Editing a nanobody against a ZPR1-type zinc finger protein

The target is a ZPR1-type zinc finger domain-containing protein from Methanonatronarchaeia.

Target sequence: MSSEKKGENTVTEEIVVSSREDLFIEVDRPAEGVLKVPELGVEITPGPAESEPLSDIMDLLTRIEGVLTSYVGESKRKKELLQKISQIKSGKKTITVVIEKPQE

Starting nanobody, numbered sequentially along the chain: QVQLQESGGGLVQAGGSLRLSCAASGSISSFNALGWYRQAPGKQRELVAVIVGGYFIWADSVKGRFTISRDNAKNTVYLQMDSLRPEDTAVYYCNAQNFDDPENNYWGQGTQVTVSS

Predicted complex (target, then binder):
């Protein structure tokens, strides 16, 4: 059995990362929903992808680097993404991290 | 030991849709990375979309238009391609990897996708 509600089904939170200090903003992987980094073309779903909880933006970027280096074949896209991550970590590039959760 | 067979390619007009399938001859549940790559004439093979654990990574050019999924019961990986453009014309390849054993890196034969303007 399902019930119908208003059309709004998700809550969106955005974290702007524009400086090196912003790398230490805490971020959690949502228990339901998705974490997105649109500038990197990355989405992260709930689940046991890693054994350690996500802590902050620096940690998030480091894990994405690990996925790229360990599991993605050499390509122009991989090189571009690794360069973008380096620029973000040095404070030279602004990105937005988007967290979408189901409405409570 | 695992063989991958792509299907679902063909000729389609711009703005159209196709769904690619990649059937595996064995279980795909043990693979760490599953994905789709493509190669256009005269270009290097490029990433389209991959699933690694809970991480989904797309090329910029396909974000929002393509969706990757898997059906473990059928040992099949899918690529739903919507809003197709002539620039999507390429041979599309399925890939499956298990990082515990480097010899477990499998590629399909490829399926041609042609998008006409």
């Amino acid at each position: 059995m399902s019930s119908e509600k208003k059309g709004e089904n998700t809550v969106t939170e955005e974290i702007v990362v524009s400086s090196r200090e912003d790398l230490f903003i805490e971020v959690d992987r949502p228990a339901e929903g998705v974490l997105k980094v649109p500038e990197l073309g990355v989405e992260i779903t709930p689940g046991p992808a890693e054994s350690e909880p996500l802590s902050d933006i620096m940690d998030l970027l480091t894990r994405i680097e690990g996925v790229l280096t360990s599991y993605v074949g050499e390509s122009k896209r991989k090189k571009e993404l690794l360069q973008k991550i380096s620029q973000i970590k040095s404070g030279k590039k602004t990105i937005t991290v988007v967290i979408e959760k189901p409405q409570e | 030991q695992v063989q991958l067979q792509e299907s679902g390619g063909g000729l389609v007009q711009a703005g159209g849709s196709l769904r690619l399938s990649c059937a595996a001859s064995g279980s795909i549940s043990s693979f760490n990375a599953l994905g789709w790559y493509r190669q256009a004439p005269g270009k290097q093979r490029e990433l389209v979309a991959v699933i690694v654990g809970g991480y989904f990574i797309w090329a910029d050019s396909v974000k929002g238009r393509f969706t990757i999924s898997r059906d473990n019961a059928k040992n099949t990986v899918y690529l739903q391609m919507d809003s197709l453009r002539p620039e999507d014309t390429a041979v599309y390849y399925c890939n499956a990897q298990n990082f515990d054993d480097p010899e477990n890196n499998y590629w399909g034969q490829g399926t041609q996708v042609t998008v006409s303007s």

All structures and outcomes here are model predictions, and none has been measured.

The first variant is A33M+V52W+G54L. Binder Ala33 grazes target Tyr71, Val52 rests against target Val67 and Tyr71, and the Gly54 backbone hydrogen-bonds to target Thr45. Applied to the starting design, the initial baseline, the edits are predicted to strongly disfavor binding. No reliable pose emerges. All three add bulk, so crowding is plausible.

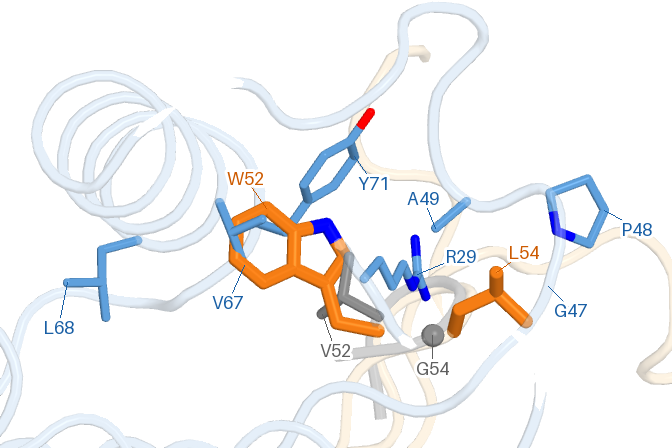
G54L and V52W overlaid on the baseline pose, with old side chains gray, new ones orange, and target residues including Arg29, Val67 and Tyr71 blue. Only one of the repeated predictions is pictured each time, with dashes for its possible hydrogen bonds; the text follows the consensus of the predictions, so the two can differ.

Next is V52L+F56G+W58Y. Alongside Val52 in CDR2, Phe56 and Trp58 pair backbone to backbone with target strand residues Glu43 and Gly41. The predicted effect is very detrimental, and the binder's placement is uncertain. Glycine may loosen the paired strand, or leucine may crowd the target helix.

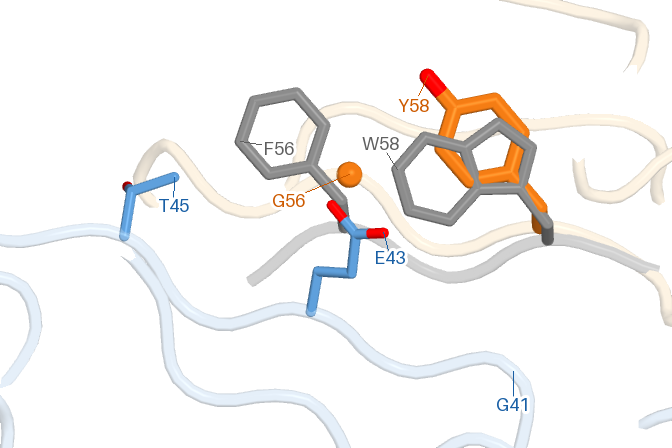
W58Y and F56G overlaid on the baseline pose near target Gly41, Glu43 and Thr45.

In F56L+Q97L+F99I, the outgoing Phe56 lies against target Thr45, while in CDR3 Gln97 brushes target Tyr71 and Phe99 presses against it. The predicted interaction is stronger, and this becomes the baseline. Leu56 keeps the backbone bond and leans on target Glu43. Leu97, Ile99 and now binder Asn32 all meet Tyr71, although binder Asp60 loses its salt bridge to target Lys84. A better nonpolar fit around the tyrosine may explain the gain.

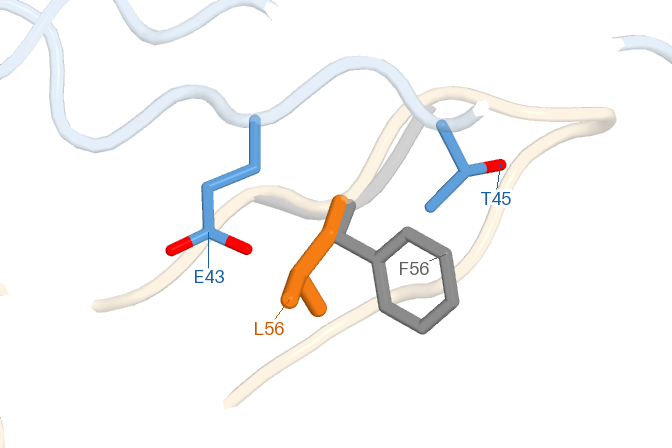
F56L beside target Glu43 and Thr45.

G54W+I57Y+I99F replaces the glycine bonded to target Thr45, the isoleucine touching target Val42 and the isoleucine on target Tyr71. The computed outcome is a large loss, without a trustworthy pose. Three added aromatics may exceed the available room.

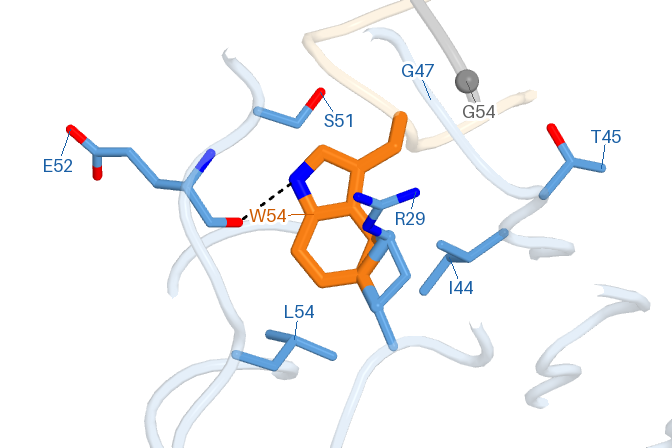
G54W near target Arg29, Ile44 and Thr45.

G53W+I57Y+W58D changes Gly53, which has no consistent contact, Ile57 on target Val42, and Trp58, which covers target Gly41 to Glu43. The edits are predicted to strongly disfavor binding, and no dependable pose results. Besides the added bulk at 53 and 57, aspartate would put a negative charge near target Glu43.

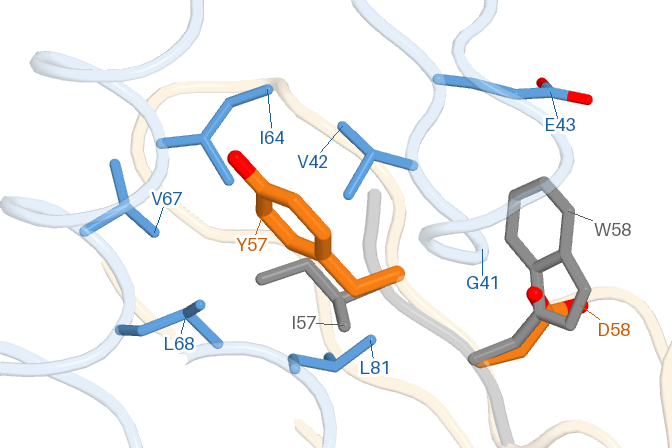
I57Y and W58D overlaid on the baseline pose near target Gly41, Val42, Glu43 and Leu68.

W58Y now comes alone. Besides covering the strand, Trp58 hydrogen-bonds through its backbone to target Gly41 and Arg77. The predicted effect is favorable, and the edit joins the baseline. Tyr58 keeps both bonds but rests only on Glu43, suggesting that a smaller ring suffices. The earlier loss with V52L+F56G+W58Y probably came from the other edits.

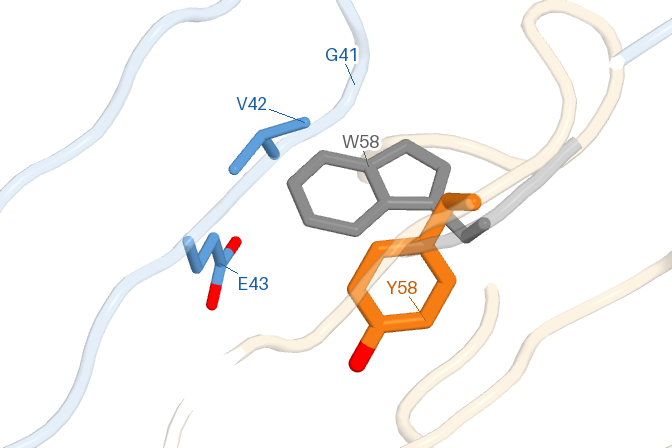
W58Y beside target Gly41, Val42 and Glu43.

L56F+I57V+I99F acts on Leu56, over target Glu43 and Thr45, Ile57, against target Val42 and Leu68, and Ile99, on target Tyr71. Relative to the baseline, the modelled interaction is much weaker, with no credible pose. Both phenylalanines were present at the start, so the cause is unclear.

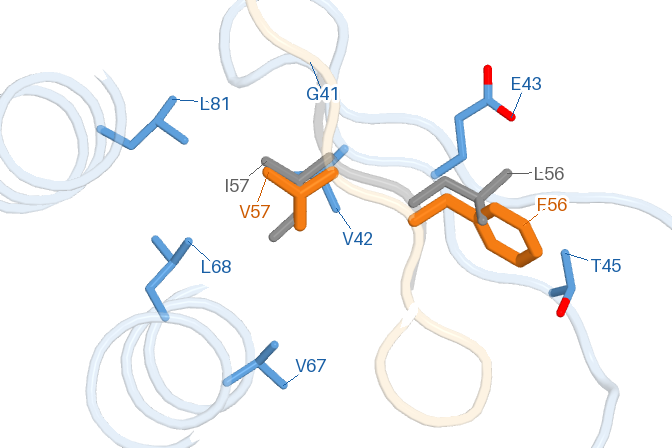
L56F and I57V near target Val42, Glu43, Thr45 and Leu68.

L56I+I57V+I99F alters the same contacts, with isoleucine at 56. The predicted outcome is a large loss. Ile56 retains only its backbone bond, Val57 reaches target Leu68 but not Val42, and Phe99 touches target Tyr71 while binder Leu97 no longer does. Thinner packing is a likely cause, and the shared I57V+I99F pair is suspect in both variants.

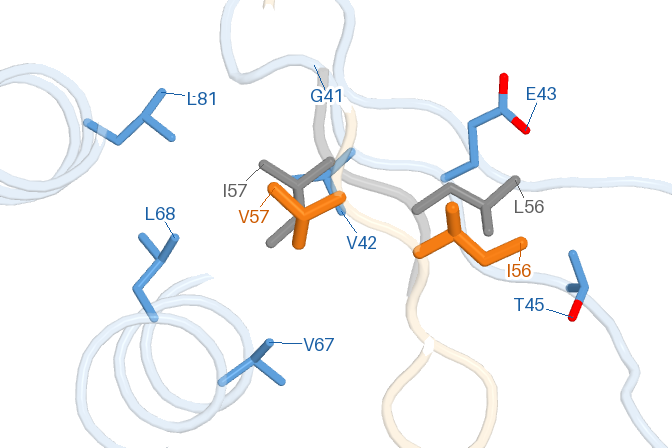
I57V and L56I near target Val42, Glu43, Thr45 and Leu68.

G54D+Y58F+L97V changes the glycine at target Thr45, the tyrosine on target Glu43 and the leucine on target Tyr71. The edits are predicted to favor binding, and all three enter the baseline. Asp54 keeps the Thr45 bonds and adds a salt bridge to Arg29, in a target loop. Phe58 preserves the tyrosine's contacts, Val97 only skims Tyr71, and binder Ile57 leaves target Val42. The new charge pair is the likeliest benefit, though it is not isolated.

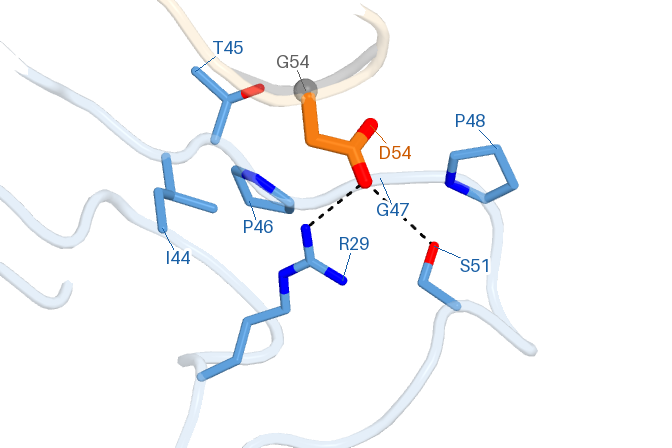
G54D beside target Arg29 and Thr45.

D54G+L56F+F58Y restores earlier residues in place of Asp54, paired with target Arg29, and Leu56 and Phe58, both on target Glu43. The predicted effect is detrimental. The salt bridge disappears and Tyr58 lifts off the Glu43 side chain, while Phe56 matches the leucine's contacts. Binder Tyr37 gains a hydrogen bond to the target Gly73 backbone and Ile57 regains target Val42, apparently without compensating.

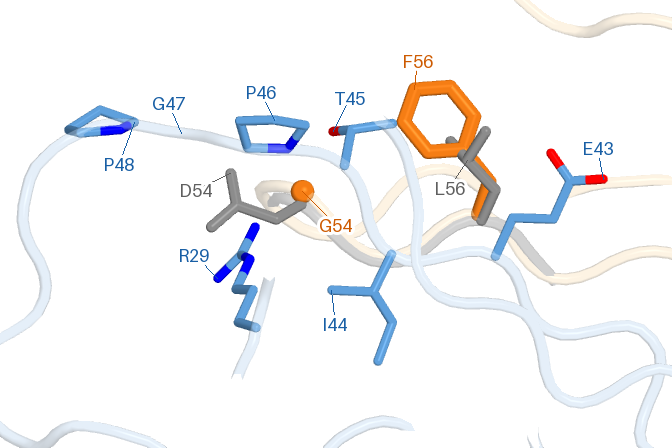
D54G and L56F near target Arg29, Glu43 and Thr45.

N32T+V52I+F58I involves Asn32 and Val52, which both touch target Tyr71, and Phe58 on the target strand. The computed interaction is much weaker. Thr32 and Ile52 keep their predecessors' partners, but Ile58 shifts from target Glu43 to Gly41 and loses the backbone bond to target Arg77. Binder Asp60, which had regained target Lys84, loses it again. A flat ring at 58 may help seat this end of the interface.

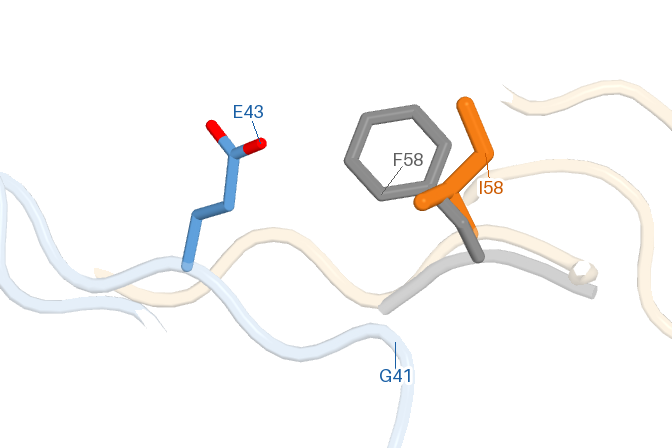
F58I beside target Gly41 and Glu43.

N32D+D54G+I57V replaces the residues meeting target Tyr71, Arg29 and Leu68, respectively. Against the baseline, the predicted outcome is a loss. Asp32 still touches Tyr71, Val57 trades Leu68 for target Val42, and the bond from binder Tyr37 to target Gly73 reappears. As with the previous D54G variant, the missing Arg29 salt bridge is a plausible cause.

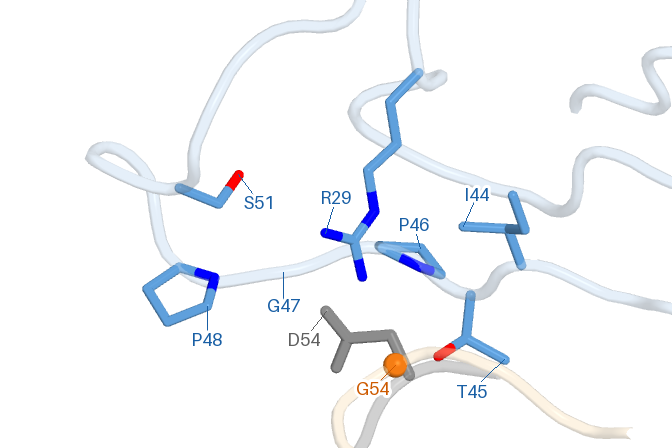
D54G near target Arg29 and Thr45.

D54G+L56W+F58R changes the aspartate at target Arg29 and the two residues over target Glu43. The edits are predicted to strongly disfavor binding, leaving the pose unresolved. Arginine could in principle pair with Glu43, but any benefit seems outweighed by losing the aspartate, losing the ring or adding tryptophan.

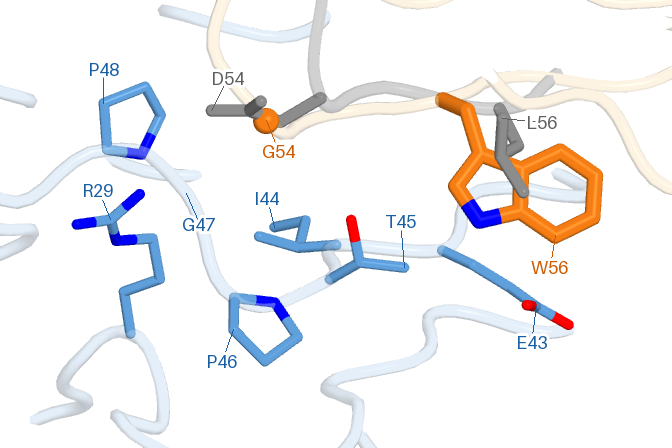
D54G and L56W near target Arg29, Glu43 and Thr45.

Y55F removes the hydroxyl from a ring nestled among target Ile44, Ile64 and Val67, between strand and helix. The predicted effect is about neutral, and Tyr55 stays. Phe55 keeps these contacts and adds target Arg63, suggesting that the ring matters more than the hydroxyl in this hydrophobic patch.

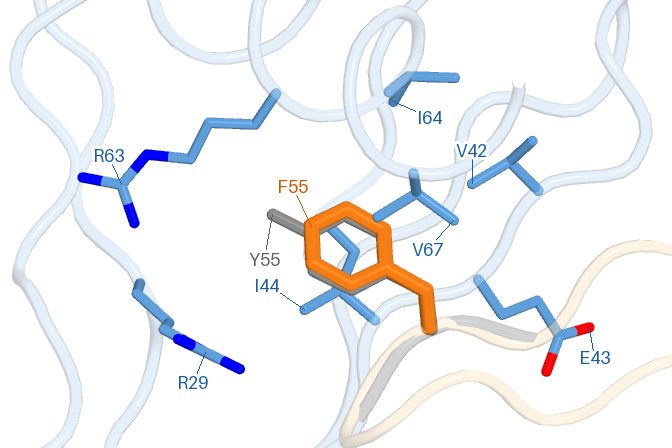
Y55F among target Ile44, Arg63, Ile64 and Val67.

L56F by itself swaps the leucine lying across target Glu43 and Thr45. The modelled interaction is neither clearly stronger nor weaker, so Leu56 stays. Phe56 makes the same contacts. By inference, the gain from F56L+Q97L+F99I owes more to CDR3, and the loss from D54G+L56F+F58Y more to positions 54 or 58.

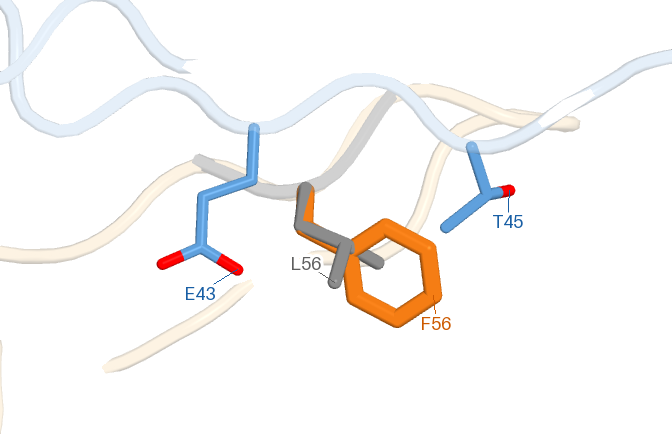
L56F beside target Glu43 and Thr45.

I57Y+F58E+I99M replaces side chains resting on target Leu68, Glu43 and Tyr71, respectively. The computed outcome is a large loss, with no convincing pose. Glu58 may repel Glu43, and Tyr57 may be too large, since every variant carrying it fares this way.

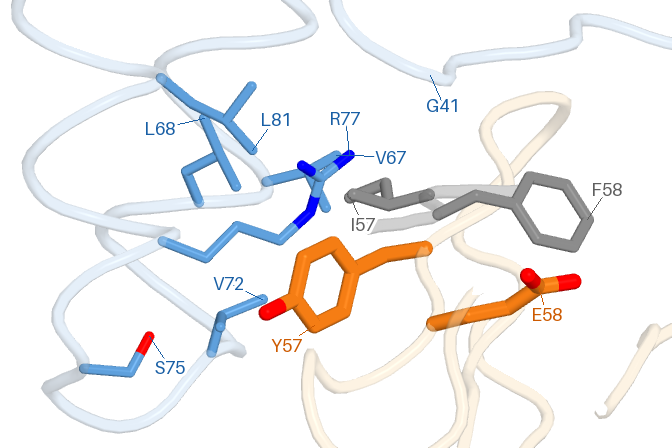
I57Y and F58E near target Gly41, Leu68 and Arg77.

V52L+L56P+A59P alters Val52 on the target helix, Leu56 on the target strand, and Ala59, which grazes target Arg77. The edits are predicted to strongly disfavor binding, and the binder cannot be placed reliably. Proline has no backbone NH, so at 56 it probably disrupts pairing with target Glu43.

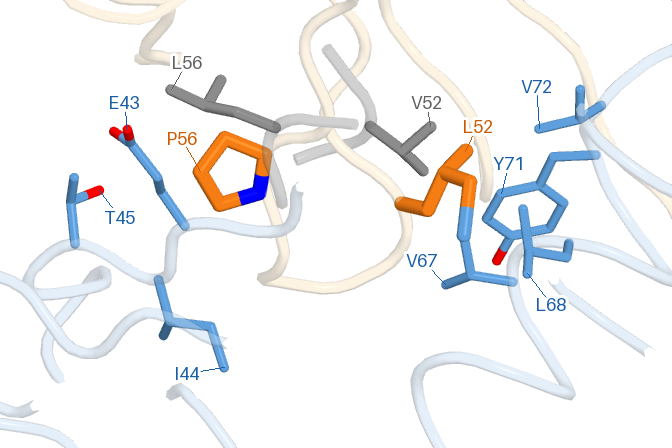
L56P and V52L near target Glu43, Val67 and Tyr71.

N32S+Y55F+L56Q changes Asn32 at target Tyr71, Tyr55 in the hydrophobic patch and Leu56 over the strand. The predicted effect is very detrimental. Ser32 and Phe55 keep the old partners, but Gln56 holds only its backbone bond. Despite new packing by binder Asp54 and Ile57, Asp54 loses one bond to target Thr45, binder Leu47 leaves target Arg77, and binder Asp60 leaves target Lys84. With Y55F neutral alone, lost nonpolar cover at 56 is a reasonable suspect, though N32S may contribute.

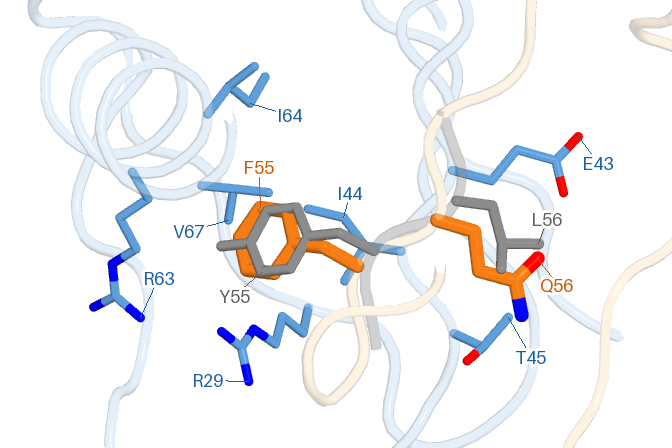
Y55F and L56Q near target Glu43, Ile44, Thr45 and Val67.

The best design carries G54D+F56L+W58F+Q97V+F99I. It is predicted to bind far better than the start, with a confidently modelled interface.

Final sequence: QVQLQESGGGLVQAGGSLRLSCAASGSISSFNALGWYRQAPGKQRELVAVIVGDYLIFADSVKGRFTISRDNAKNTVYLQMDSLRPEDTAVYYCNAVNIDDPENNYWGQGTQVTVSS

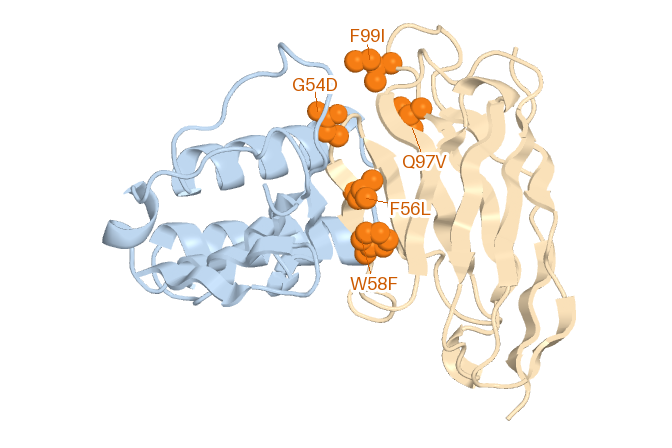
The final complex, with the target pale blue, the binder pale orange and side chains differing from the start as orange spheres.

The predictions favor a CDR2 whose backbone at 54, 56 and 58 pairs with target Thr45, Glu43 and Gly41. Along it they favor aspartate at 54 facing target Arg29, tyrosine or phenylalanine at 55 in the hydrophobic patch, leucine or phenylalanine at 56, isoleucine at 57 toward target Leu68, and a single aromatic ring at 58. Target Tyr71 is best served by compact side chains, with binder Asn32, Ala33, Val52 and Ile99 gathered around it. In the framework, Leu47 rests on target Arg77 and Asp60 pairs with target Arg77 and Lys84.

The predictions disfavor variants with extra bulk at 52 or 53, large hydrophobic residues at 54, glycine, proline or glutamine at 56, tyrosine or valine at 57, nonaromatic residues at 58, or a return to phenylalanine at 99. These warnings come from combined edits, so each is provisional for any single position.